# Substitutions in a minibinder against a four-helix bundle

The target is a four-helix bundle protein from the Terrabacteria group. The site combines helical surface with neighbouring loops, including the C-terminal tail, and offers several arginines and tyrosines. The binder has 84 residues and approaches with its N-terminal loop and first two helices.

Target sequence: MSDYRTLDVWQLSHATRLEIYRLTASYPSSEQFGLISQTRRAASSITSNVAEGAGRGSRREYGRFLSYAIGSANETEDHLLLARDLGYLQPDTWRSITERLERIRSMLIRLRSYLLSAPNDAYPTTGNG

Starting binder: SLPLFKTEEELDRAIKYVKKFNKRAFELMAEKGVSKEEAEDILDEFNEEYFKNGGKPAASDEEVEKAMKQFEAFLEKKLKERAQ

Predicted starting complex, target first:
């Protein structure tokens, strides 16, 4: 039913994952099981969580996988910041890929907001304040 | 089977109108005595059926009203099933 490959957020995440694979291929080989592996895994988790969520029939389940994808975007950004500070990524390259991740995170947050729009005052909550 | 949004503008518009729909849907369920927990389940079931049958995210007040009429019928059916 859902073809997650048509989603803007998935397409941007996939393009970003491809770029991360390209960029991390230039890291020192001593990072093979460190930053190379960790960054690629985190970036791939963005796309895989979007794909998994899109296959769910429940808005709450979809939203949960989007939360996982947001976390993976944050982890990817953290790894890229370290790579910049270690000199593996030039500042302009780091800025460009980080701006894409920020856009991805924004889209994920807004999609999750669509799915999890909270009930109104008809059902008062403990945190309703 | 949940909605796919091709553009950010489409998503932002959908967020605006799903908030209006959800407000009305939860108000109706509360009026009918449905618990909050069951109301969440009913909304999930409605959304699954609505989008499976070709429904689209509402993008106007008119579309919210159309979706609400479908929701009202769905809810009446669910409440009859509970009573039996």
């Amino acid at each position: 039913m859902s073809d997650y490959r048509t989603l803007d957020v998935w397409q941007l995440s996939h393009a970003t994952r491809l770029e991360i694979y390209r960029l991390t291929a230039s890291y020192p080989s001593s990072e093979q099981f460190g930053l190379i592996s960790q960054t690629r895994r985190a970036a791939s988790s963005i796309t895989s969580n979007v794909a998994e969520g899109a296959g769910r029939g429940s808005r709450r389940e979809y939203g949960r996988f989007l939360s996982y994808a947001i976390g993976s975007a944050n982890e990817t950004e953290d790894h890229l910041l370290l790579a910049r500070d270690l000199g593996y990524l030039q500042p302009d390259t780091w800025r460009s890929i980080t701006e894409r991740l920020e856009r991805i995170r924004s889209m994920l947050i807004r999609l999750r907001s669509y799915l999890l729009s909270a009930p109104n005052d008809a059902y008062p909550t403990t945190g309703n304040g | 089977s949940l909605p796919l949004f091709k553009t950010e503008e489409e998503l932002d518009r959908a967020i605006k109108y799903v908030k209006k729909f959800n407000k009305r849907a939860f108000e109706l369920m509360a009026e009918k005595g449905v618990s909050k927990e069951e109301a969440e389940d009913i909304l999930d079931e409605f959304n699954e059926e609505y989008f499976k049958n070709g429904g689209k995210p509402a993008a106007s007040d008119e579309e919210v009203e159309k979706a609400m009429k479908q929701f009202e019928a769905f809810l009446e059916k669910k409440l009859k099933e509970r009573a039996q």

All structures here are computed, as is every judgment of whether binding rises, falls or holds; nothing is measured. Each mutant is built on the baseline, the best binder so far, and compared with it.

## 1. L2M

Here is the call for L2M: predicted binding is essentially flat. In the binder's N-terminal loop, methionine lies against target R59 and Y62 just as leucine does. One flexible hydrophobic side chain seems to serve as well as the other, and the baseline keeps leucine.

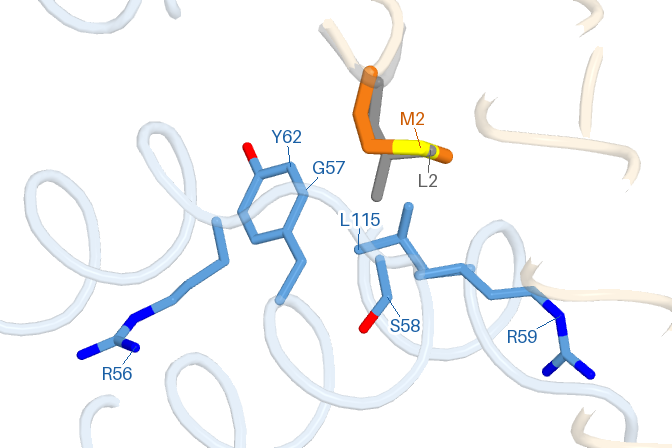
L2M near target R59 and Y62, with the old side chain gray, the new one orange and target residues blue. Here and below, any dashes link polar atoms that lie close in one sampled model; only those that persist from model to model count as bonds in the text.

## 2. L2I+L4Q+N22K

Predicted affinity for L2I+L4Q+N22K goes up. The binder shifts, and I2 meets target G57, S58 and Y62. Where L4 rested on target L7, Q4 hydrogen-bonds to target Y62 and the A54 backbone, which a hydrocarbon side chain cannot do. K22, in helix 1, remains peripheral.

Binder K6 and E8 gain backbone hydrogen bonds with target D8, while binder E40 and D41 lose salt bridges to target R59 and R60. The glutamine is an appealing explanation, but it is not isolated. All three substitutions enter the baseline.

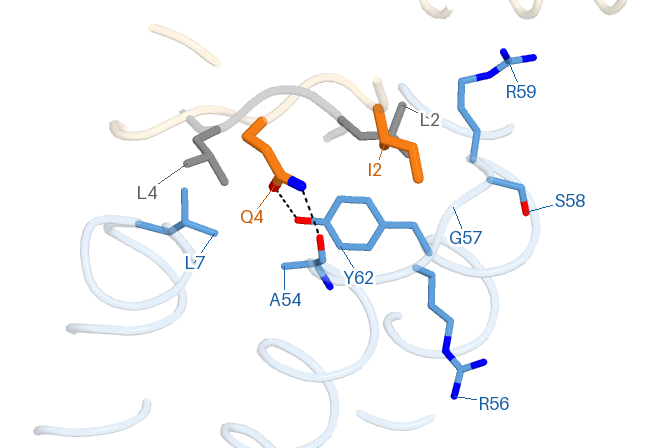
L2I and L4Q among target L7, A54, G57, S58, R59 and Y62.

## 3. I15F+M29G+E40R

In complex with the target, I15F+M29G+E40R is predicted to be strongly affinity-reducing. No reliable binding mode emerges. In the baseline, helix 1 sets I15 against target R110 and Y114, M29 only grazes target Y123, and helix 2 sets E40 against target P119. Phenylalanine may crowd its neighbours, glycine may loosen the helix, and arginine brings positive charge to an already basic site. The baseline stands.

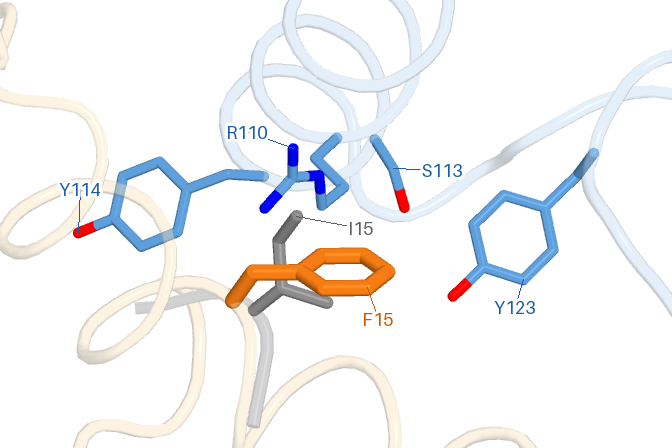
I15F with target R110, S113 and Y114.

## 4. F26L+A39E+P57Y

The call for F26L+A39E+P57Y is that predicted binding is sharply down. The complex is too uncertain to read. Binder F26 and A39 normally flank target Y123, with F26 also reaching target P119, while binder P57 sits in a loop against target Y114. A smaller residue at 26, a charge at 39 or a bulky ring at 57 could each disturb this packing. None is kept.

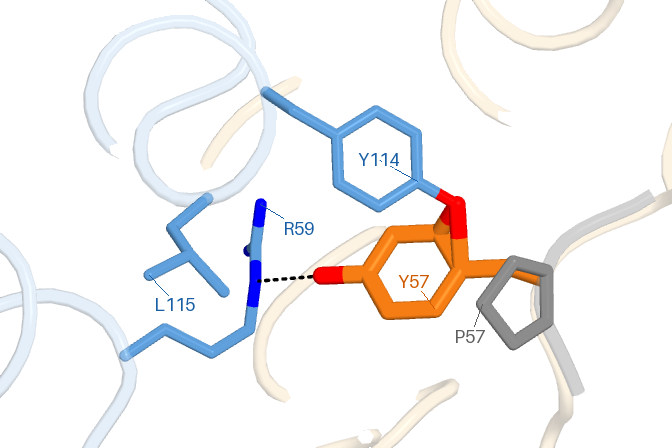
P57Y beside target R59, Y114 and L115.

## 5. E8G+F51M

Predicted affinity for E8G+F51M falls steeply. The model cannot place this binder with confidence. Baseline E8, early in helix 1, forms salt bridges with target R103 and R110 and leans on M107, all of which requires a side chain. Methionine meanwhile replaces the helix 2 ring that covers target R59. I suspect the lost carboxylate, but the pair cannot be separated, and both are dropped.

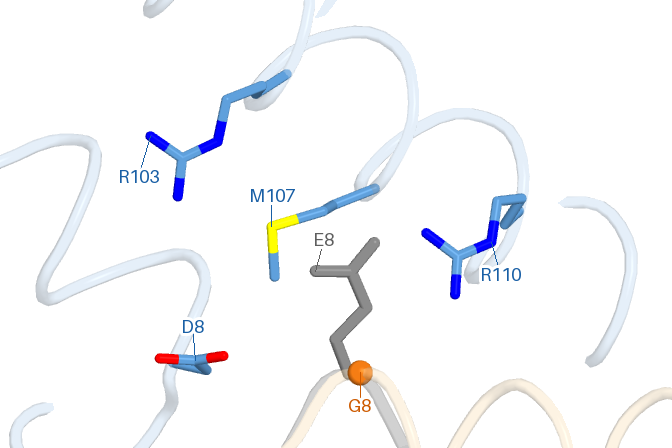
E8G with target D8, R103, M107 and R110.

## 6. N47V+F51L

For the modelled complex, N47V+F51L is an affinity-reducing change. Both helix 2 residues start out against target R59. Valine stays in touch, but leucine has no consistent partner. Binder K22 ends up near the like charge of target R59, and binder Q4 loses its hydrogen bond to the target A54 backbone. New bonds elsewhere, including a salt bridge from binder D41 to target R60, apparently fail to compensate. The baseline is unchanged.

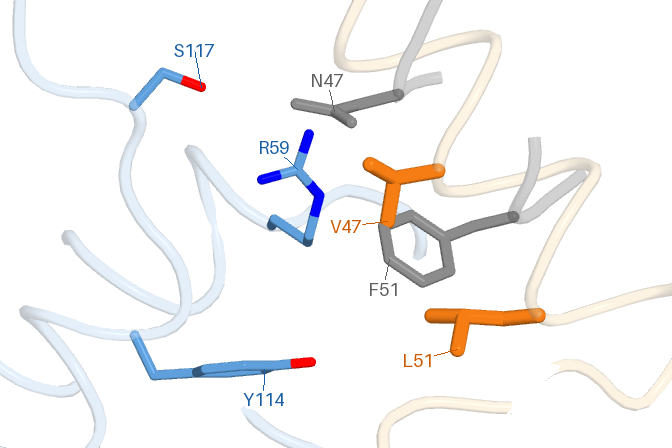
N47V and F51L around target R59, Y114 and S117.

## 7. Q4Y+K6W

Here is the call for Q4Y+K6W: expected binding is far down. There is no dependable structure to inspect. Tyrosine removes the amide with which binder Q4 engages target A54 and Y62. Binder K6 bonds to target D8 through its backbone, so tryptophan could in principle keep that link, but two large rings may not fit along this loop. Neither is retained.

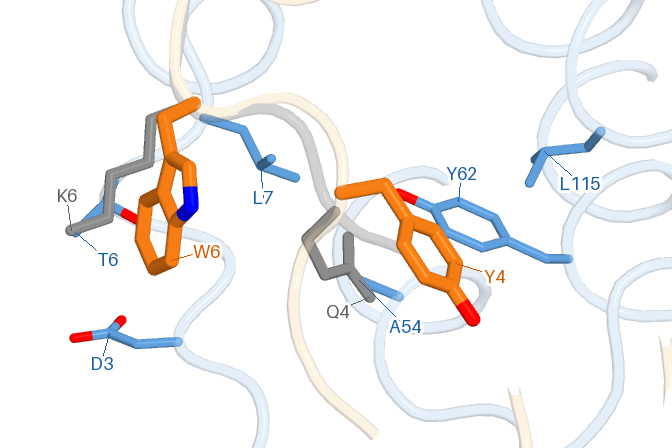
Q4Y and K6W near target T6, L7, A54 and Y62.

## 8. V18Q+D44E

Predicted affinity for V18Q+D44E rises. In helix 1, glutamine preserves valine's packing against target Y114 and adds a hydrogen bond to that residue's backbone. In helix 2, glutamate keeps the salt bridge aspartate makes with target R59, using a longer arm. Binder P3 also comes against that arginine. The added hydrogen bond is a plausible source of the gain, though either substitution could contribute. Both join the baseline.

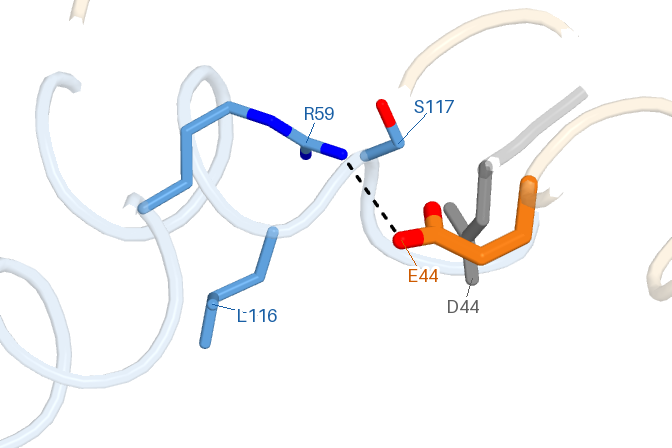
D44E with target R59, L116 and S117.

## 9. I15H

With the target bound, I15H is computed to be affinity-reducing. Histidine stays against target Y114 and finds a hydrogen bond to target S113, but gives up isoleucine's contact with target R110. Binder P3 also leaves target L115. The inference is that aliphatic packing between the arginine stem and the tyrosine ring is worth more here than a polar bond. Isoleucine stays.

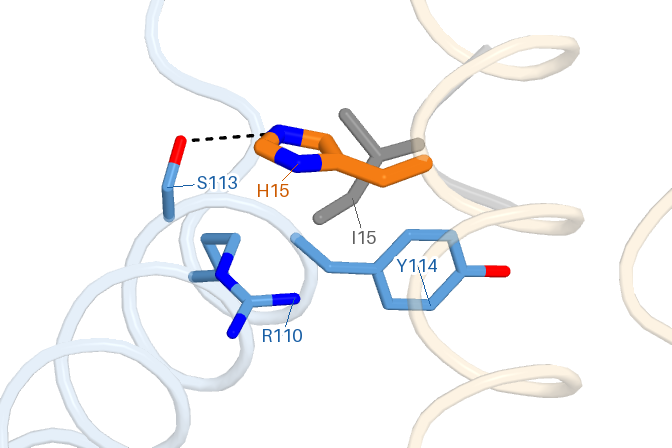
I15H beside target R110, S113 and Y114.

## 10. E8L+I15F+E40I

For E8L+I15F+E40I, the call is a large drop in predicted binding. No convincing arrangement is found. Leucine at 8 might still cover target M107, but cannot pair with target R103 and R110. Phenylalanine again displaces the binder isoleucine next to target Y114, and isoleucine at 40 removes an acid near target P119. The blame cannot be apportioned, and the baseline holds.

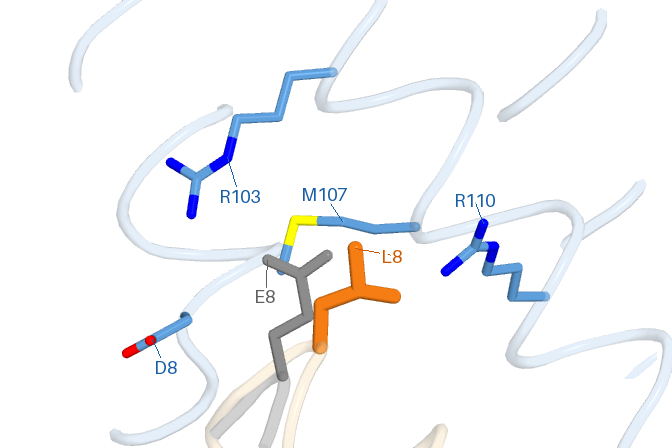
E8L with target D8, R103, M107 and R110.

## 11. F5H+K6R

Predicted affinity for F5H+K6R goes down sharply. The binder's placement becomes uncertain. Its F5 normally lies on target L111 and Y114, a hydrophobic patch that probably suits a polar imidazole less well. K6R conserves the charge of a residue that touches target T6 and pairs with the target D8 backbone. It looks the milder change, but is not tested alone. Both are discarded.

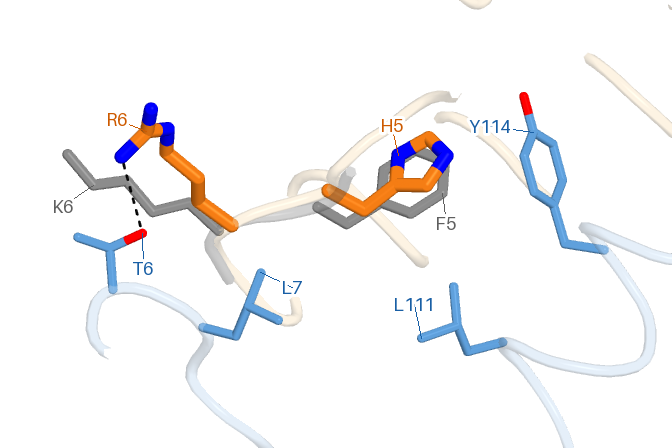
F5H and K6R near target T6, L7, L111 and Y114.

## 12. F5Y+E8N+I15K

In the complex, F5Y+E8N+I15K is expected to reduce affinity greatly. Again the model settles on no trustworthy pose. Tyrosine adds a hydroxyl near target L111, asparagine removes the charge facing target R103 and R110, and lysine puts a positive charge where binder I15 meets that same R110. Electrostatics could account for much of this, though that is conjecture. The baseline remains.

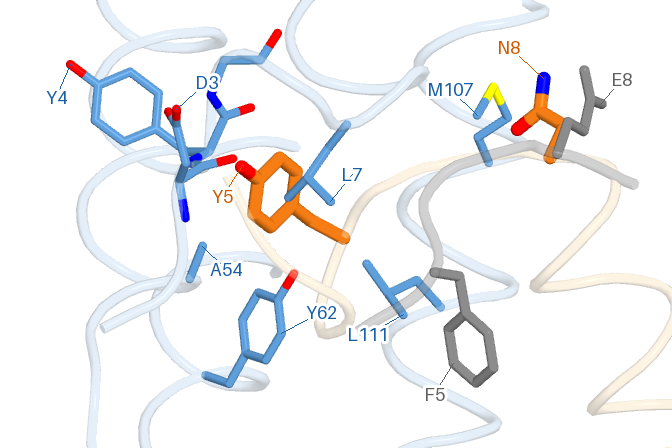
E8N and F5Y, with the variant laid onto the earlier design's pose, near target L7, Y62, M107 and L111.

## 13. F51D

Here is the call for F51D: predicted binding is up. The helix 2 phenylalanine rests against target R59, whereas aspartate forms a salt bridge with it. Binder E44 and E48 lose their own bridges to that arginine, so the pairing is really handed over. Binder K22 also gains a hydrogen bond to the target L116 backbone.

As a lone substitution, this earns the credit. Position 51 seems well placed to meet the arginine's charge, which neither leucine nor methionine could do. It becomes the baseline.

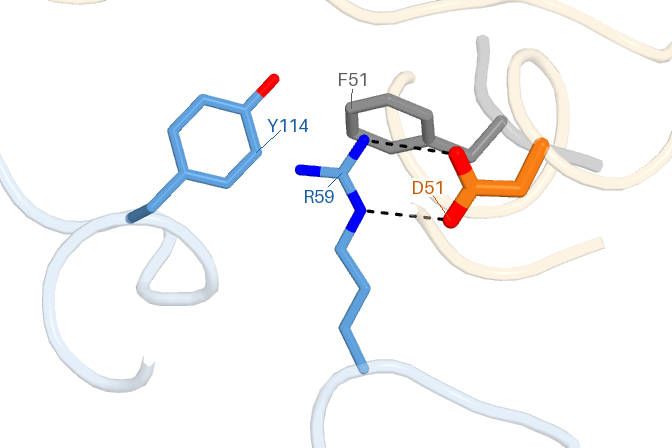
F51D with target R59 and Y114.

## 14. P3F+T7L+N47H

Predicted affinity for P3F+T7L+N47H drops a long way. The binder moves on the target. Its P3 nestles among target R59, Y114 and L115, but F3 only brushes target D8 and R103. Leucine at 7 keeps threonine's contact with target D8 and adds M107, while histidine at 47 remains against target R59. Binder I2 leaves target Y62, and binder Q4 loses its bond to target A54. Losing the compact, rigid proline may unseat the loop, although it is not isolated. Nothing carries forward.

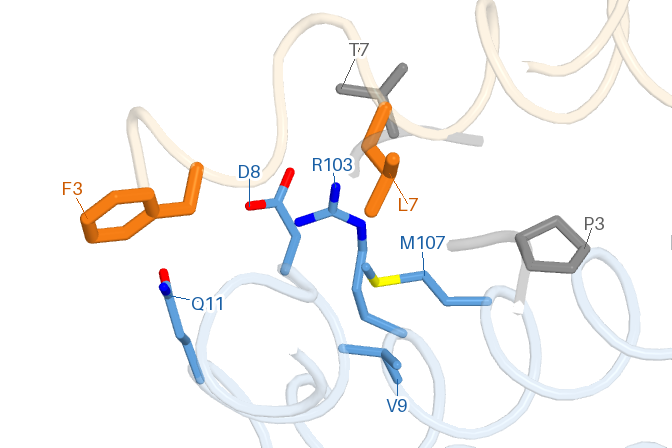
P3F and T7L, with the old binder laid onto the new pose, near target D8, R103 and M107.

## 15. A14M

For the binder on its target, A14M is a predicted affinity-reducing change. Methionine in helix 1 touches target Y114 as alanine does, but binder F5 and P57 both lose that tyrosine, and binder E8 loses its backbone hydrogen bond with target D8. The longer side chain appears to crowd out the ring's other partners. Alanine is retained.

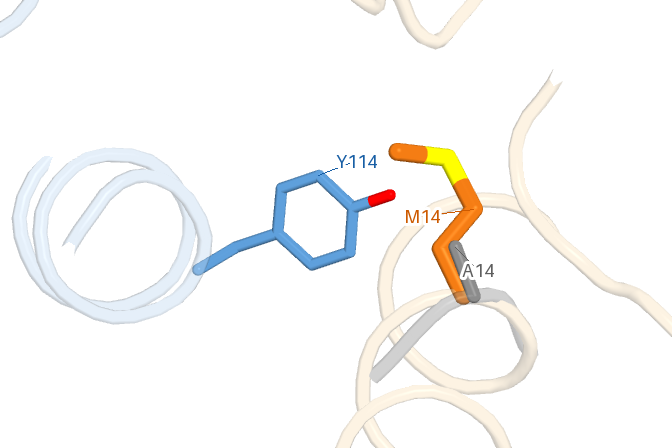
A14M against target Y114.

## 16. N47Y

The call on N47Y is that computed binding is down substantially. Tyrosine lies against target R59, as asparagine does. The losses are farther off, in hydrogen bonds from binder K22 to the target A118 backbone and from the binder A30 backbone to target Y123. The ring may disturb how the helices seat against the tail, but these contacts do not fully explain so large a fall. Asparagine stays.

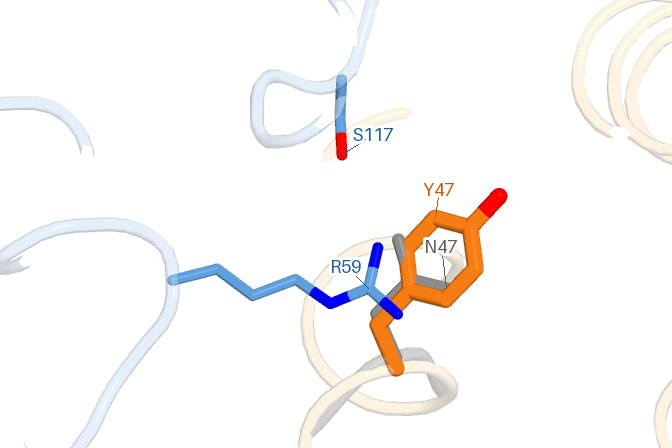
N47Y with target R59 and S117.

## 17. K6Y+K19Y

Predicted affinity for K6Y+K19Y goes down. Binder Y6 keeps the backbone pairing with target D8 and adds packing on target T6 and L7. In helix 1, where K19 scarcely reaches target N120, tyrosine contacts it and hydrogen-bonds to target D121. Binder Q4 and T7 lose packing with target A54 and D8, respectively. With so much added contact, the decline has no clear explanation. The baseline keeps both lysines.

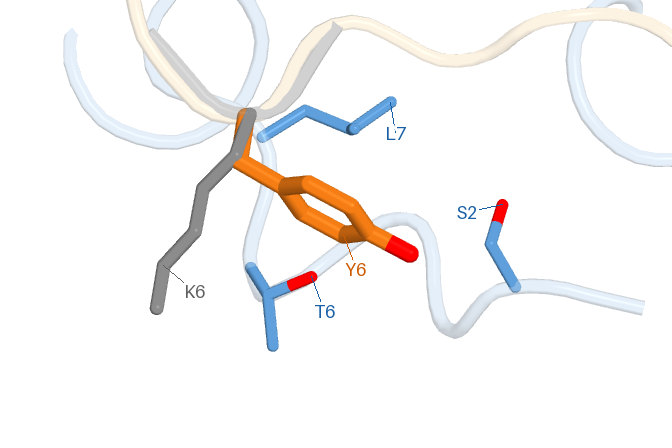
K6Y near target S2, T6 and L7.

## 18. E40S+E44D

In the modelled complex, E40S+E44D reduces affinity. Both substitutions shorten helix 2 side chains. Serine keeps glutamate's contact with target P119 and bonds to the target S117 backbone, but no longer covers A118. Aspartate at 44 trades the salt bridge with target R60 for a hydrogen bond to S117. Binder K22 and F26 also lose some hold on the tail. The longer glutamates seem to reach more useful partners, and both remain.

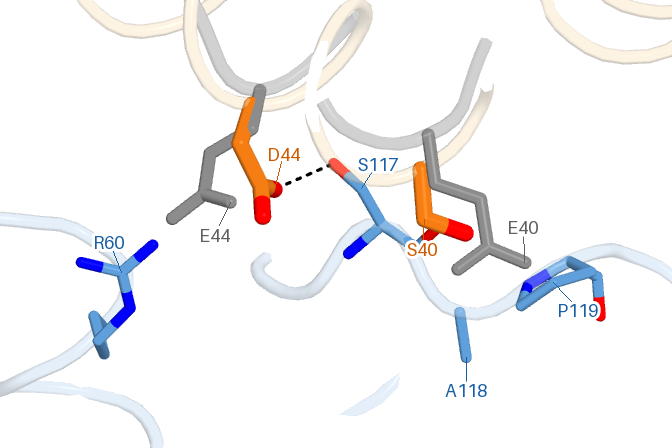
E40S and E44D with target R60, S117, A118 and P119.

## The resulting binder

The best design is mutant 13, which carries L2I+L4Q+V18Q+N22K+D44E+F51D. Its predicted binding is far better than that of the start, and its interface is modelled with confidence.

Final binder: SIPQFKTEEELDRAIKYQKKFKKRAFELMAEKGVSKEEAEDILEEFNEEYDKNGGKPAASDEEVEKAMKQFEAFLEKKLKERAQ

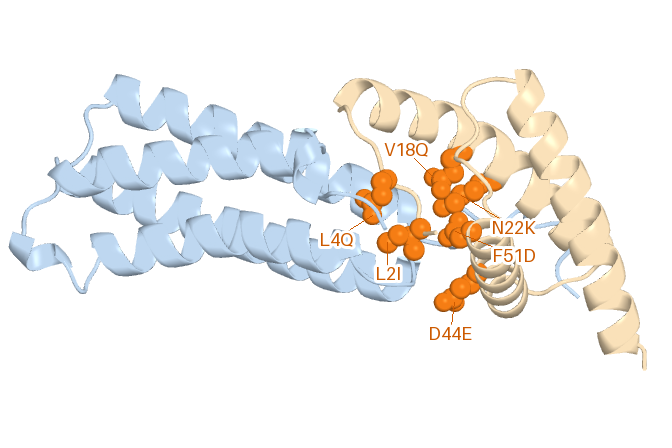
The whole final complex, with the target pale blue, the binder pale orange and side chains that differ from the start as orange spheres.

## What this target wants

The predictions favor acids placed to meet the target's arginines: binder E8 against R103 and R110, D12 against R110, E44 against R60 and D51 against R59. Only the aspartate at 51 is supported by a single substitution, though every mutant lacking E8 fares badly.

Around target Y114, they favor close, mostly nonpolar packing from binder P3, F5, A14, I15 and P57, with a small residue at 14 and an aliphatic one at 15. Binder I2 covers target Y62, while binder F26, A30 and A39 enclose target Y123 in the tail. Polar side chains at binder Q4, Q18 and K22 reach the target's backbone, although each arrives alongside other substitutions.

The predictions argue against extra bulk at binder position 14, histidine at 15 and tyrosine at 47. Less directly, they disfavor new aromatic rings in the N-terminal loop and shortening the glutamates at 40 and 44 together. A new hydrogen bond or packing contact is no guarantee of a predicted gain, especially when existing contacts are lost to make it.